# Fitting a nanobody to the helices and strand edge of RuvC

How does a binder cover a greasy patch without stranding the polar groups around it? This site on RuvC, the crossover junction endodeoxyribonuclease, mixes leucine-rich helices with a strand edge, a glycine-rich loop and several basic side chains. Burying hydrocarbon is favorable, but a backbone group that loses its water needs a new hydrogen-bond partner.

Target sequence: MRILGIDPGSRKCGYAIISHASNKLSLITAGFINITTTRLQEQILDLIEALDCLLDRYEVNEVAIEDIFFAYNPKSVIKLAQFRGALSLKILERIGNFSEYTPLQVKKALTGNGKAAKEQVAFMVKRLLNITSEIKPLDISDAIAVAITHAQRLKLH

Starting nanobody: EVQLVESGGGLVQAGGSLRLSCAASGFTVSDNPMTWYRQAPGKEREWVAAIFTDGSTDYADSVKGRFTISRDNSKNTVYLQMNSLKPEDTAVYYCNVLLPIGDNTVQSYWGQGTQVTVSS

Predicted starting complex, target first:
């Protein structure tokens, strides 16, 4: 089974694909979509085109998306909600389902601490996957963490 | 070989208490975040509590103030003290650890689980 994790961001959208078999989690690919245009219409189209390319290249069975947490900048939250809506529509069209996780759920699953910093999440991702290089931007490690969080909630076989 | 063995579940009336144990072998509990999950029939597996390597702890909102996770490093064992139990706490409780097993690969280890049933 292949799980796509997505960390939507206003400038960068992190993604990661993991395979899950017999409770073994293996990283297939990870990266980010760089959002460089300034007009919303162009940003949505670029984001969706990049997602389509990813789904054309890799088999994906389930999708996990980090949910929006409204504790910060309201203007960025509105844009993230619009991006998330567009991503969700594309995912439903291509895959037919998705699951949502709050940043707190992801931090708890990876570190055991819902107040963990992004750097601590990145540390745990690197440790668990034996990654020795820096992961930049941290949106990539966040996307990996979202996928792992989803895998941990799947029913035992 | 890595193993997790949960124990201490049972039938208890609402308001009662239970103490769950997770005996670990094949790795050191103090070197890894250790987590309790639970699963009720027809529901997804739910994160309950965790203890991080530095001893810090966190809880799901639904159990905060009622449940306490702890560990005994000399016995390589993690505990979940469950107080003021409610019928909605009825589930199979699982201990979990994530351990690296190679390049880009992590293994999720689960015990067989222990049933907790809270009667009203």
């Amino acid at each position: 089974m292949r799980i796509l994790g997505i960390d939507p961001g206003s400038r960068k959208c992190g993604y990661a694909i993991i395979s899950h078999a017999s409770n073994k989690l293996s990283l297939i690919t990870a990266g980010f979509i760089n959002i460089t245009t300034t007009r919303l219409q162009e940003q949505i189209l670029d984001l969706i085109e990049a997602l389509d390319c990813l789904l054309d290249r890799y088999e994906v069975n389930e999708v996990a998306i980090e949910d929006i947490f409204f504790a910060y900048n309201p203007k960025s939250v509105i844009k993230l909600a619009q991006f998330r809506g567009a991503l969700s529509l594309k995912i439903l069209e291509r895959i037919g389902n998705f699951s949502e996780y709050t940043p707190l759920q992801v931090k708890k699953a990876l570190t055991g601490n819902g107040k963990a910093a992004k750097e601590q999440v990145a540390f745990m991702v690197k440790r668990l996957l034996n990654i020795t290089s820096e992961i930049k931007p941290l949106d990539i490690s966040d996307a990996i963490a979202v996928a792992i969080t989803h895998a941990q909630r799947l029913k035992l076989h | 070989e890595v193993q997790l063995v949960e124990s201490g579940g049972g039938l208890v009336q609402a308001g009662g208490s239970l103490r769950l144990s997770c005996a670990a072998s094949g790795f050191t509990v103090s070197d890894n975040p250790m987590t309790w999950y639970r699963q009720a029939p027809g529901k997804e597996r739910e994160w309950v509590a965790a203890i991080f390597t530095d001893g810090s702890t966190d809880y799901a909102d639904s159990v905060k103030g009622r449940f306490t996770i702890s560990r005994d490093n000399s016995k390589n064992t993690v505990y979940l003290q469950m107080n003021s139990l409610k019928p909605e706490d009825t589930a199979v409780y699982y201990c979990n650890v994530l351990l690296p097993i190679g390049d880009n690969t992590v293994q999720s280890y689960w015990g067989q689980g222990t049933q907790v049933t809270v009667s009203s």

Nothing here has been measured: all structures and effects on binding are computed. Numbering runs sequentially along each chain and follows no antibody scheme. Each variant is made from, and compared with, the incumbent, meaning the best design so far. Mutations are always in the nanobody.

## Backbone contacts in CDR3 and CDR2

Does N104→G weaken or strengthen binding to RuvC?

Prediction: It weakens it greatly. In CDR3, N104 forms backbone-to-backbone hydrogen bonds with target L27 and L129 and rests against L27. With glycine, no reliable bound arrangement emerges. Glycine can make the same backbone bonds in principle, so the cost may lie in a floppier loop.

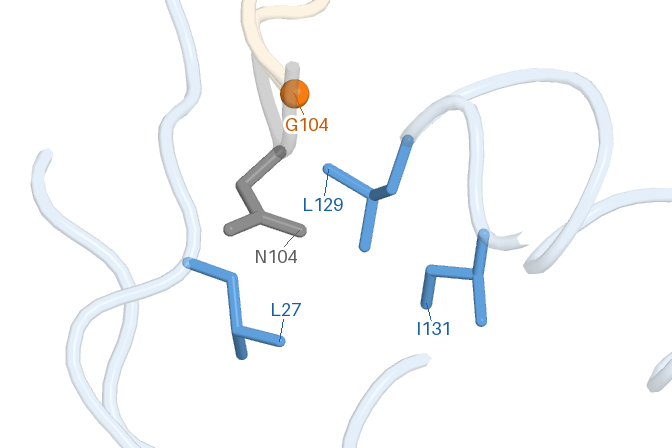
N104→G near target L27, L129 and I131, with the old side chain in gray, the new residue in orange and the target in blue. Only one of the repeated predictions is pictured each time, with dashes for its possible hydrogen bonds; the discussion ignores those that don't recur across predictions.

Is the D58→Q variant a stronger binder than the incumbent?

Prediction: No, it is far weaker. D58 in CDR2 hydrogen-bonds to the backbone of target G114, and the variant cannot be placed on RuvC with confidence. Glutamine is longer and neutral, so it may miss that bond or give up an attraction to nearby target lysines. The starting design stays.

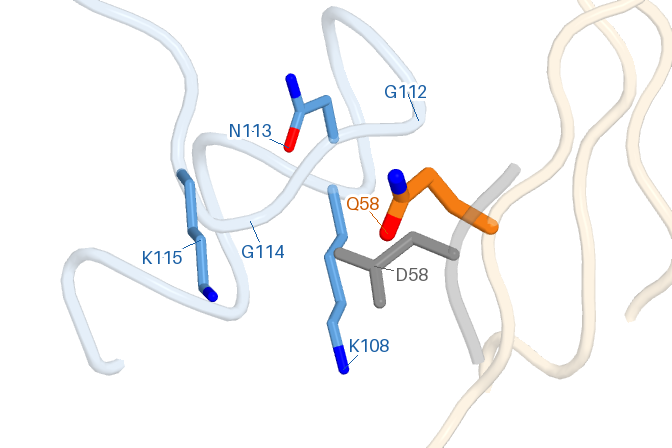
D58→Q beside target K108 and the stretch from G112 to K115.

## The hydrophobic patch and its borders

Does V106→M damage binding to the target?

Prediction: It doesn't; binding improves. V106 in CDR3 pairs its backbone with that of target L25, while its side chain meets L25, L128 and L129. Methionine keeps all of this and also reaches target I148, suggesting that its longer, flexible chain fills the patch more completely. V106→M is carried forward.

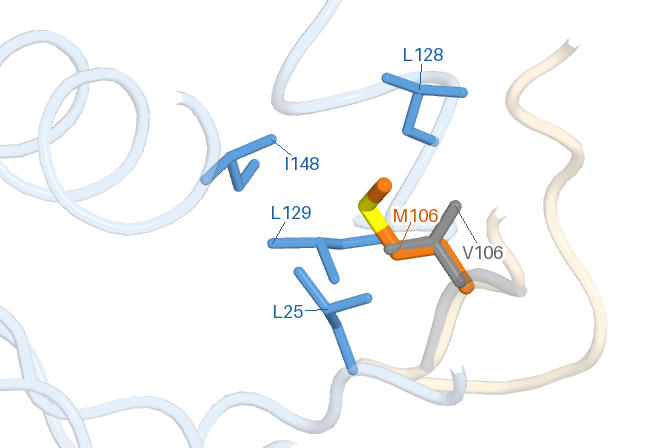
V106→M among target L25, L128, L129 and I148.

With M106 in place, can I order N104→G without worrying about losing binding?

Prediction: No, binding likely drops sharply. The incumbent's N104 still bonds through its backbone to target L27 and L129, and glycine again leaves the complex uncertain. The nearby methionine evidently does not make up for the missing asparagine.

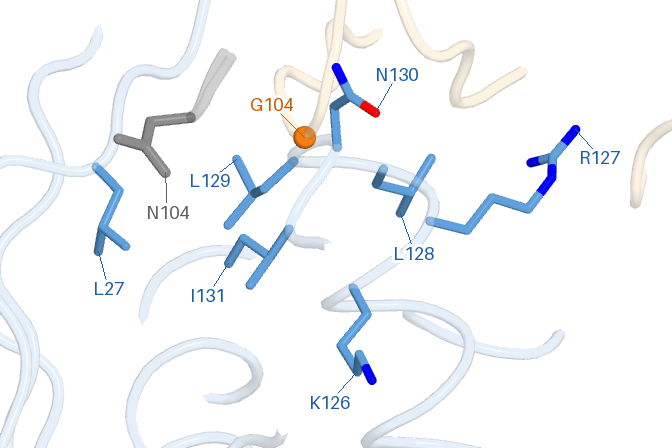
N104→G, overlaid on the earlier design's pose, near target L27 and residues K126 to I131.

Does P33→I improve or worsen binding?

Prediction: It worsens it severely. P33 in CDR1 lies against target M124, whereas the isoleucine variant has no dependable placement. Isoleucine is also nonpolar, so hydrophobicity alone seems insufficient. Proline's compact shape or its restraint on the backbone may be what matters.

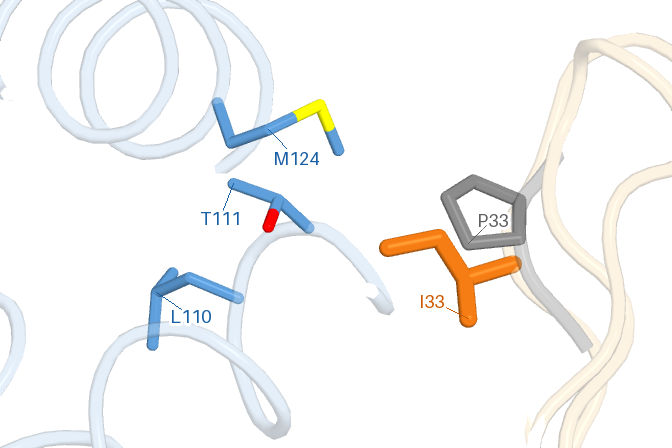
P33→I next to target L110, T111 and M124.

Does the M106→Y variant retain, exceed or fall short of the incumbent's binding?

Prediction: It falls far short. M106 nestles among target L25, L128, L129 and I148, but tyrosine yields no convincing complex. A rigid ring with a polar tip is plausibly too bulky for this nonpolar recess.

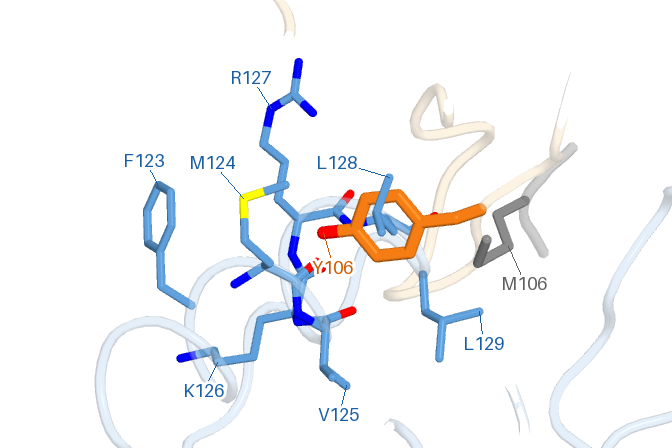
M106→Y, overlaid on the earlier design's pose, with target residues F123 to L129.

Does P33→L weaken or strengthen binding?

Prediction: It weakens it greatly. Leucine replaces the ring that touches target M124, and the binding geometry becomes unreliable. Since leucine and isoleucine branch differently yet fare alike, the likelier problem is one they share: added bulk or the loss of proline's rigidity.

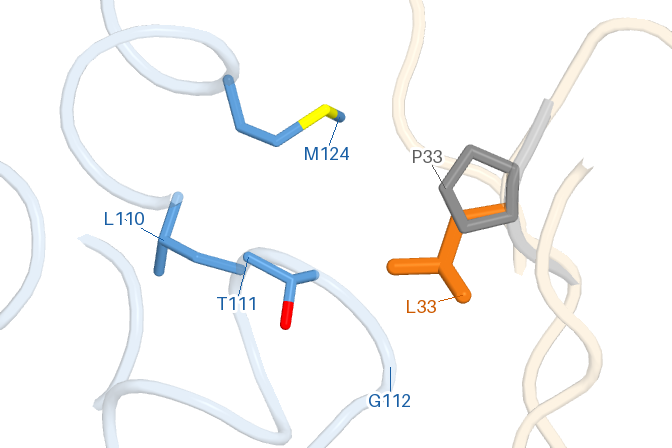
P33→L, overlaid on the earlier design's pose, near target L110, T111, G112 and M124.

Is the M106→L variant a stronger binder than the incumbent?

Prediction: No, it is much weaker. Methionine spans target L25, L128, L129 and I148, while leucine in this background gives no trustworthy structure to compare. The contacts do not explain so large a loss from so conservative a mutation.

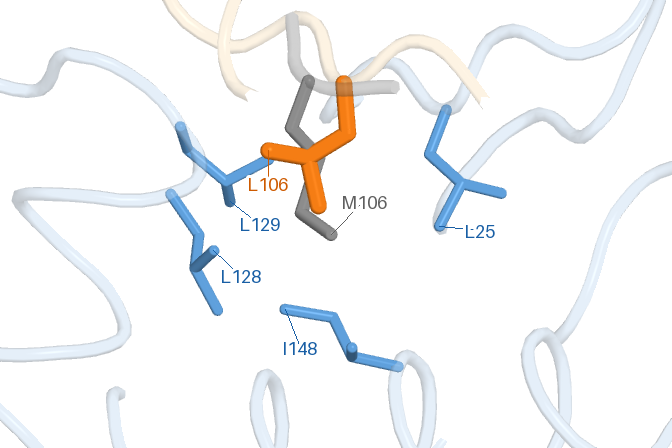
M106→L among target L25, L128, L129 and I148.

Does L98→Y damage binding?

Prediction: It does; binding suffers badly. L98 in CDR3 sits against target L128 and Q152, and with tyrosine the nanobody finds no well-defined position. The larger ring may crowd these helical residues. The incumbent still carries only V106→M.

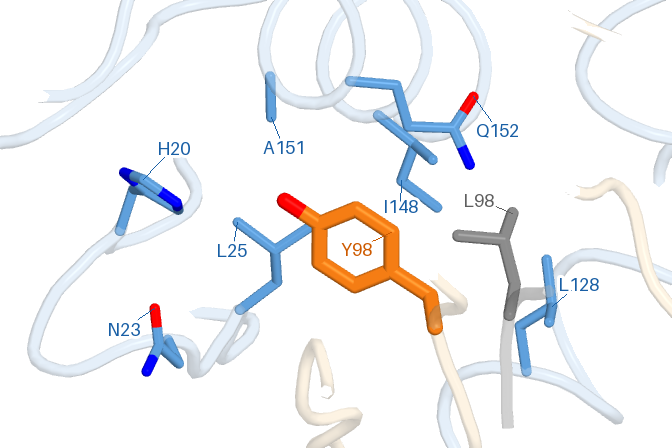
L98→Y with target residues including L25, L128, I148 and Q152.

## CDR2 at the end of a target helix

Can I order F52→S without worrying about losing binding?

Prediction: Yes, binding should improve greatly. F52 in CDR2 leans on target T111, where a helix gives way to a loop. Serine instead hydrogen-bonds to the backbone of T111 and G112. Helix ends often expose unpaired backbone groups, so a small hydroxyl-bearing residue probably suits this spot better than a phenyl ring. F52→S joins V106→M in the incumbent.

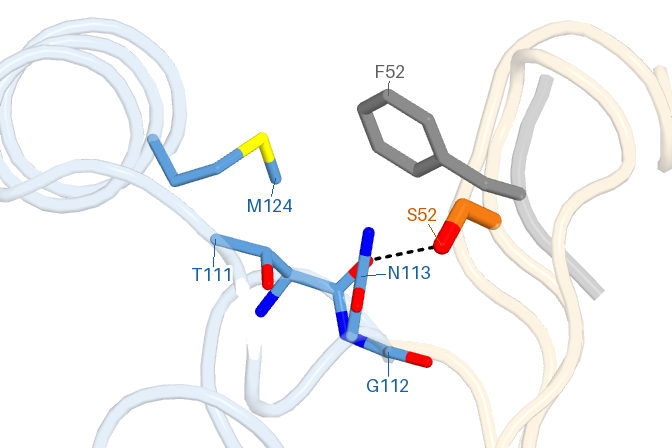
F52→S beside target T111, G112, N113 and M124.

## Along the CDR3 loop

Does G102→H improve or worsen binding?

Prediction: Neither; it looks neutral. Glycine and histidine both only graze target L129 and N130, so the added ring seems to have little to engage. Nearby, nanobody T105 shifts its packing from target K24 to S26. The mutation is not kept.

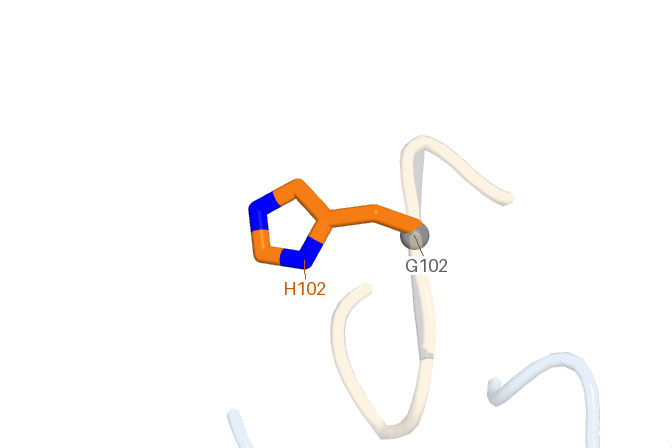
G102→H, with no target residue close enough to be drawn.

Does the I101→L variant retain, exceed or fall short of the incumbent's binding?

Prediction: It retains it. Either isomer lies against target K24, whose flexible side chain can presumably adapt to both. Framework R45 of the nanobody gains a backbone-to-backbone hydrogen bond with target R153, without a clear overall benefit. I101 stays.

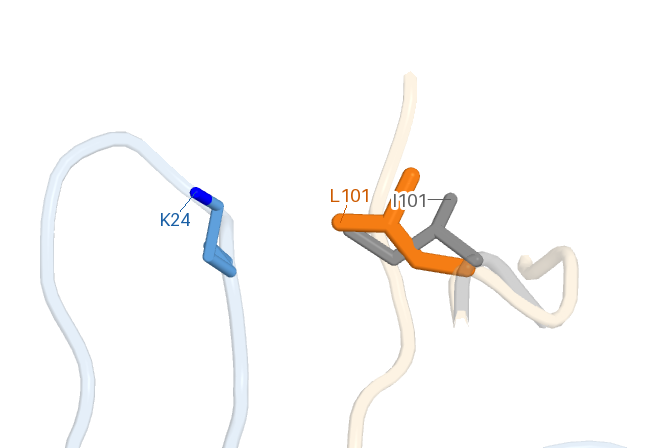
I101→L beside target K24.

Now that S52 is present, does M106→L weaken or strengthen binding?

Prediction: Neither; it's steady. Leucine keeps the backbone bond to target L25 and the packing with L25, L128, L129 and I148, although nanobody R45 and W110 lose touch with target L156. The same mutation is very costly alongside F52, so the firmer CDR2 attachment expected from serine may make the interface more forgiving. The incumbent keeps M106.

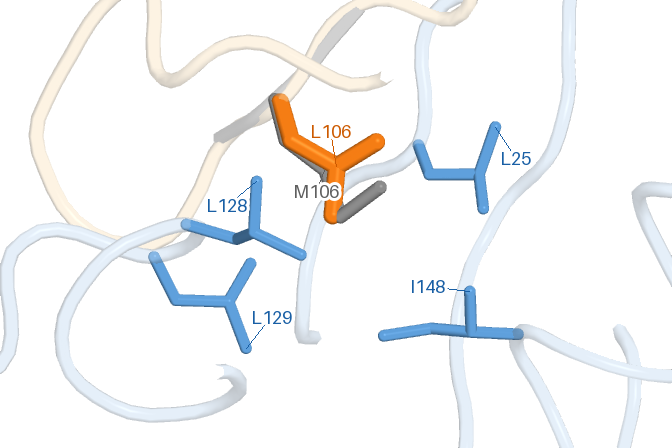
M106→L with target L25, L128, L129 and I148.

Is the Q107→W variant a stronger binder than the incumbent?

Prediction: No, it is about equivalent. Q107 hydrogen-bonds to the backbone of target S22 and N23 and touches K24. Tryptophan gives up those bonds and lies against N23 and K24. Elsewhere, nanobody D31 gains a backbone hydrogen bond to target R127, and nanobody T105 loses its bond to target S26. These changes may roughly cancel, and Q107 is retained.

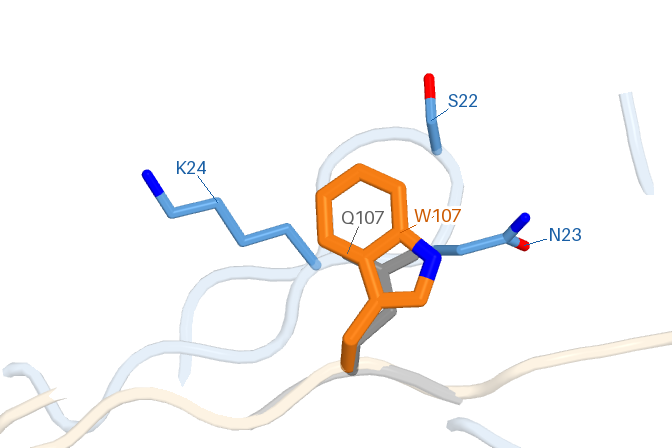
Q107→W beside target S22, N23 and K24.

## CDR2 and the glycine-rich loop

Does S52→Y damage binding?

Prediction: It does; binding suffers heavily. S52 bonds to the backbone of target T111 and G112, while the tyrosine variant has no credible bound structure. Tyrosine also has a hydroxyl, but holds it at the far end of a large ring. Together with the result for phenylalanine, this suggests the polar group needs to be on a short side chain.

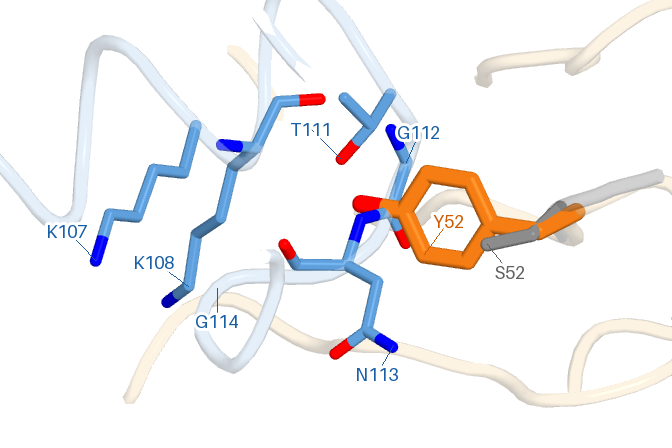
S52→Y, overlaid on the earlier design's pose, near target K107, K108 and residues T111 to G114.

## The assembled interface

The best design overall is F52→S + V106→M. It is predicted to bind far better than the starting nanobody, and its interface is modelled with confidence.

Final sequence: EVQLVESGGGLVQAGGSLRLSCAASGFTVSDNPMTWYRQAPGKEREWVAAISTDGSTDYADSVKGRFTISRDNSKNTVYLQMNSLKPEDTAVYYCNVLLPIGDNTMQSYWGQGTQVTVSS

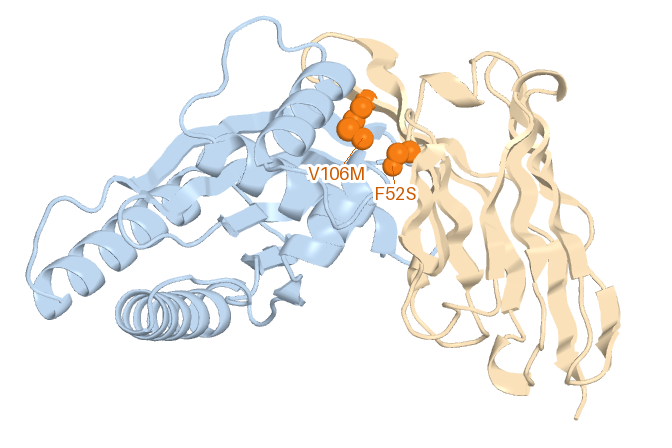
The whole final complex, with RuvC in pale blue, the nanobody in pale orange and the side chains from F52→S + V106→M as orange spheres.

## What RuvC wants from a binder

The predictions favor a CDR3 that pairs with the target's backbone: nanobody N104 with L27 and L129, M106 with L25, and S108 with N23. Position 106 also needs a nonpolar side chain, ideally one that reaches target I148. Methionine does so, leucine matches it only with S52 present, and tyrosine is disfavored. Beside it, nanobody L98 and P100 cover target L128.

In CDR2, the predictions favor short polar side chains that meet exposed backbone, with S52 at target T111 and G112, and D58 at G114. In CDR1, they prefer proline at position 33, against target M124. Nanobody Y37, R45, N96 and W110 surround target Q152, although no variant tests them.

Nanobody positions 101, 102 and 107 each tolerate the one substitution tried, with no clear predicted gain. The mutations to avoid, by these predictions, are glycine at 104, isoleucine or leucine at 33, glutamine at 58, tyrosine at 98 or 106, and an aromatic ring at 52.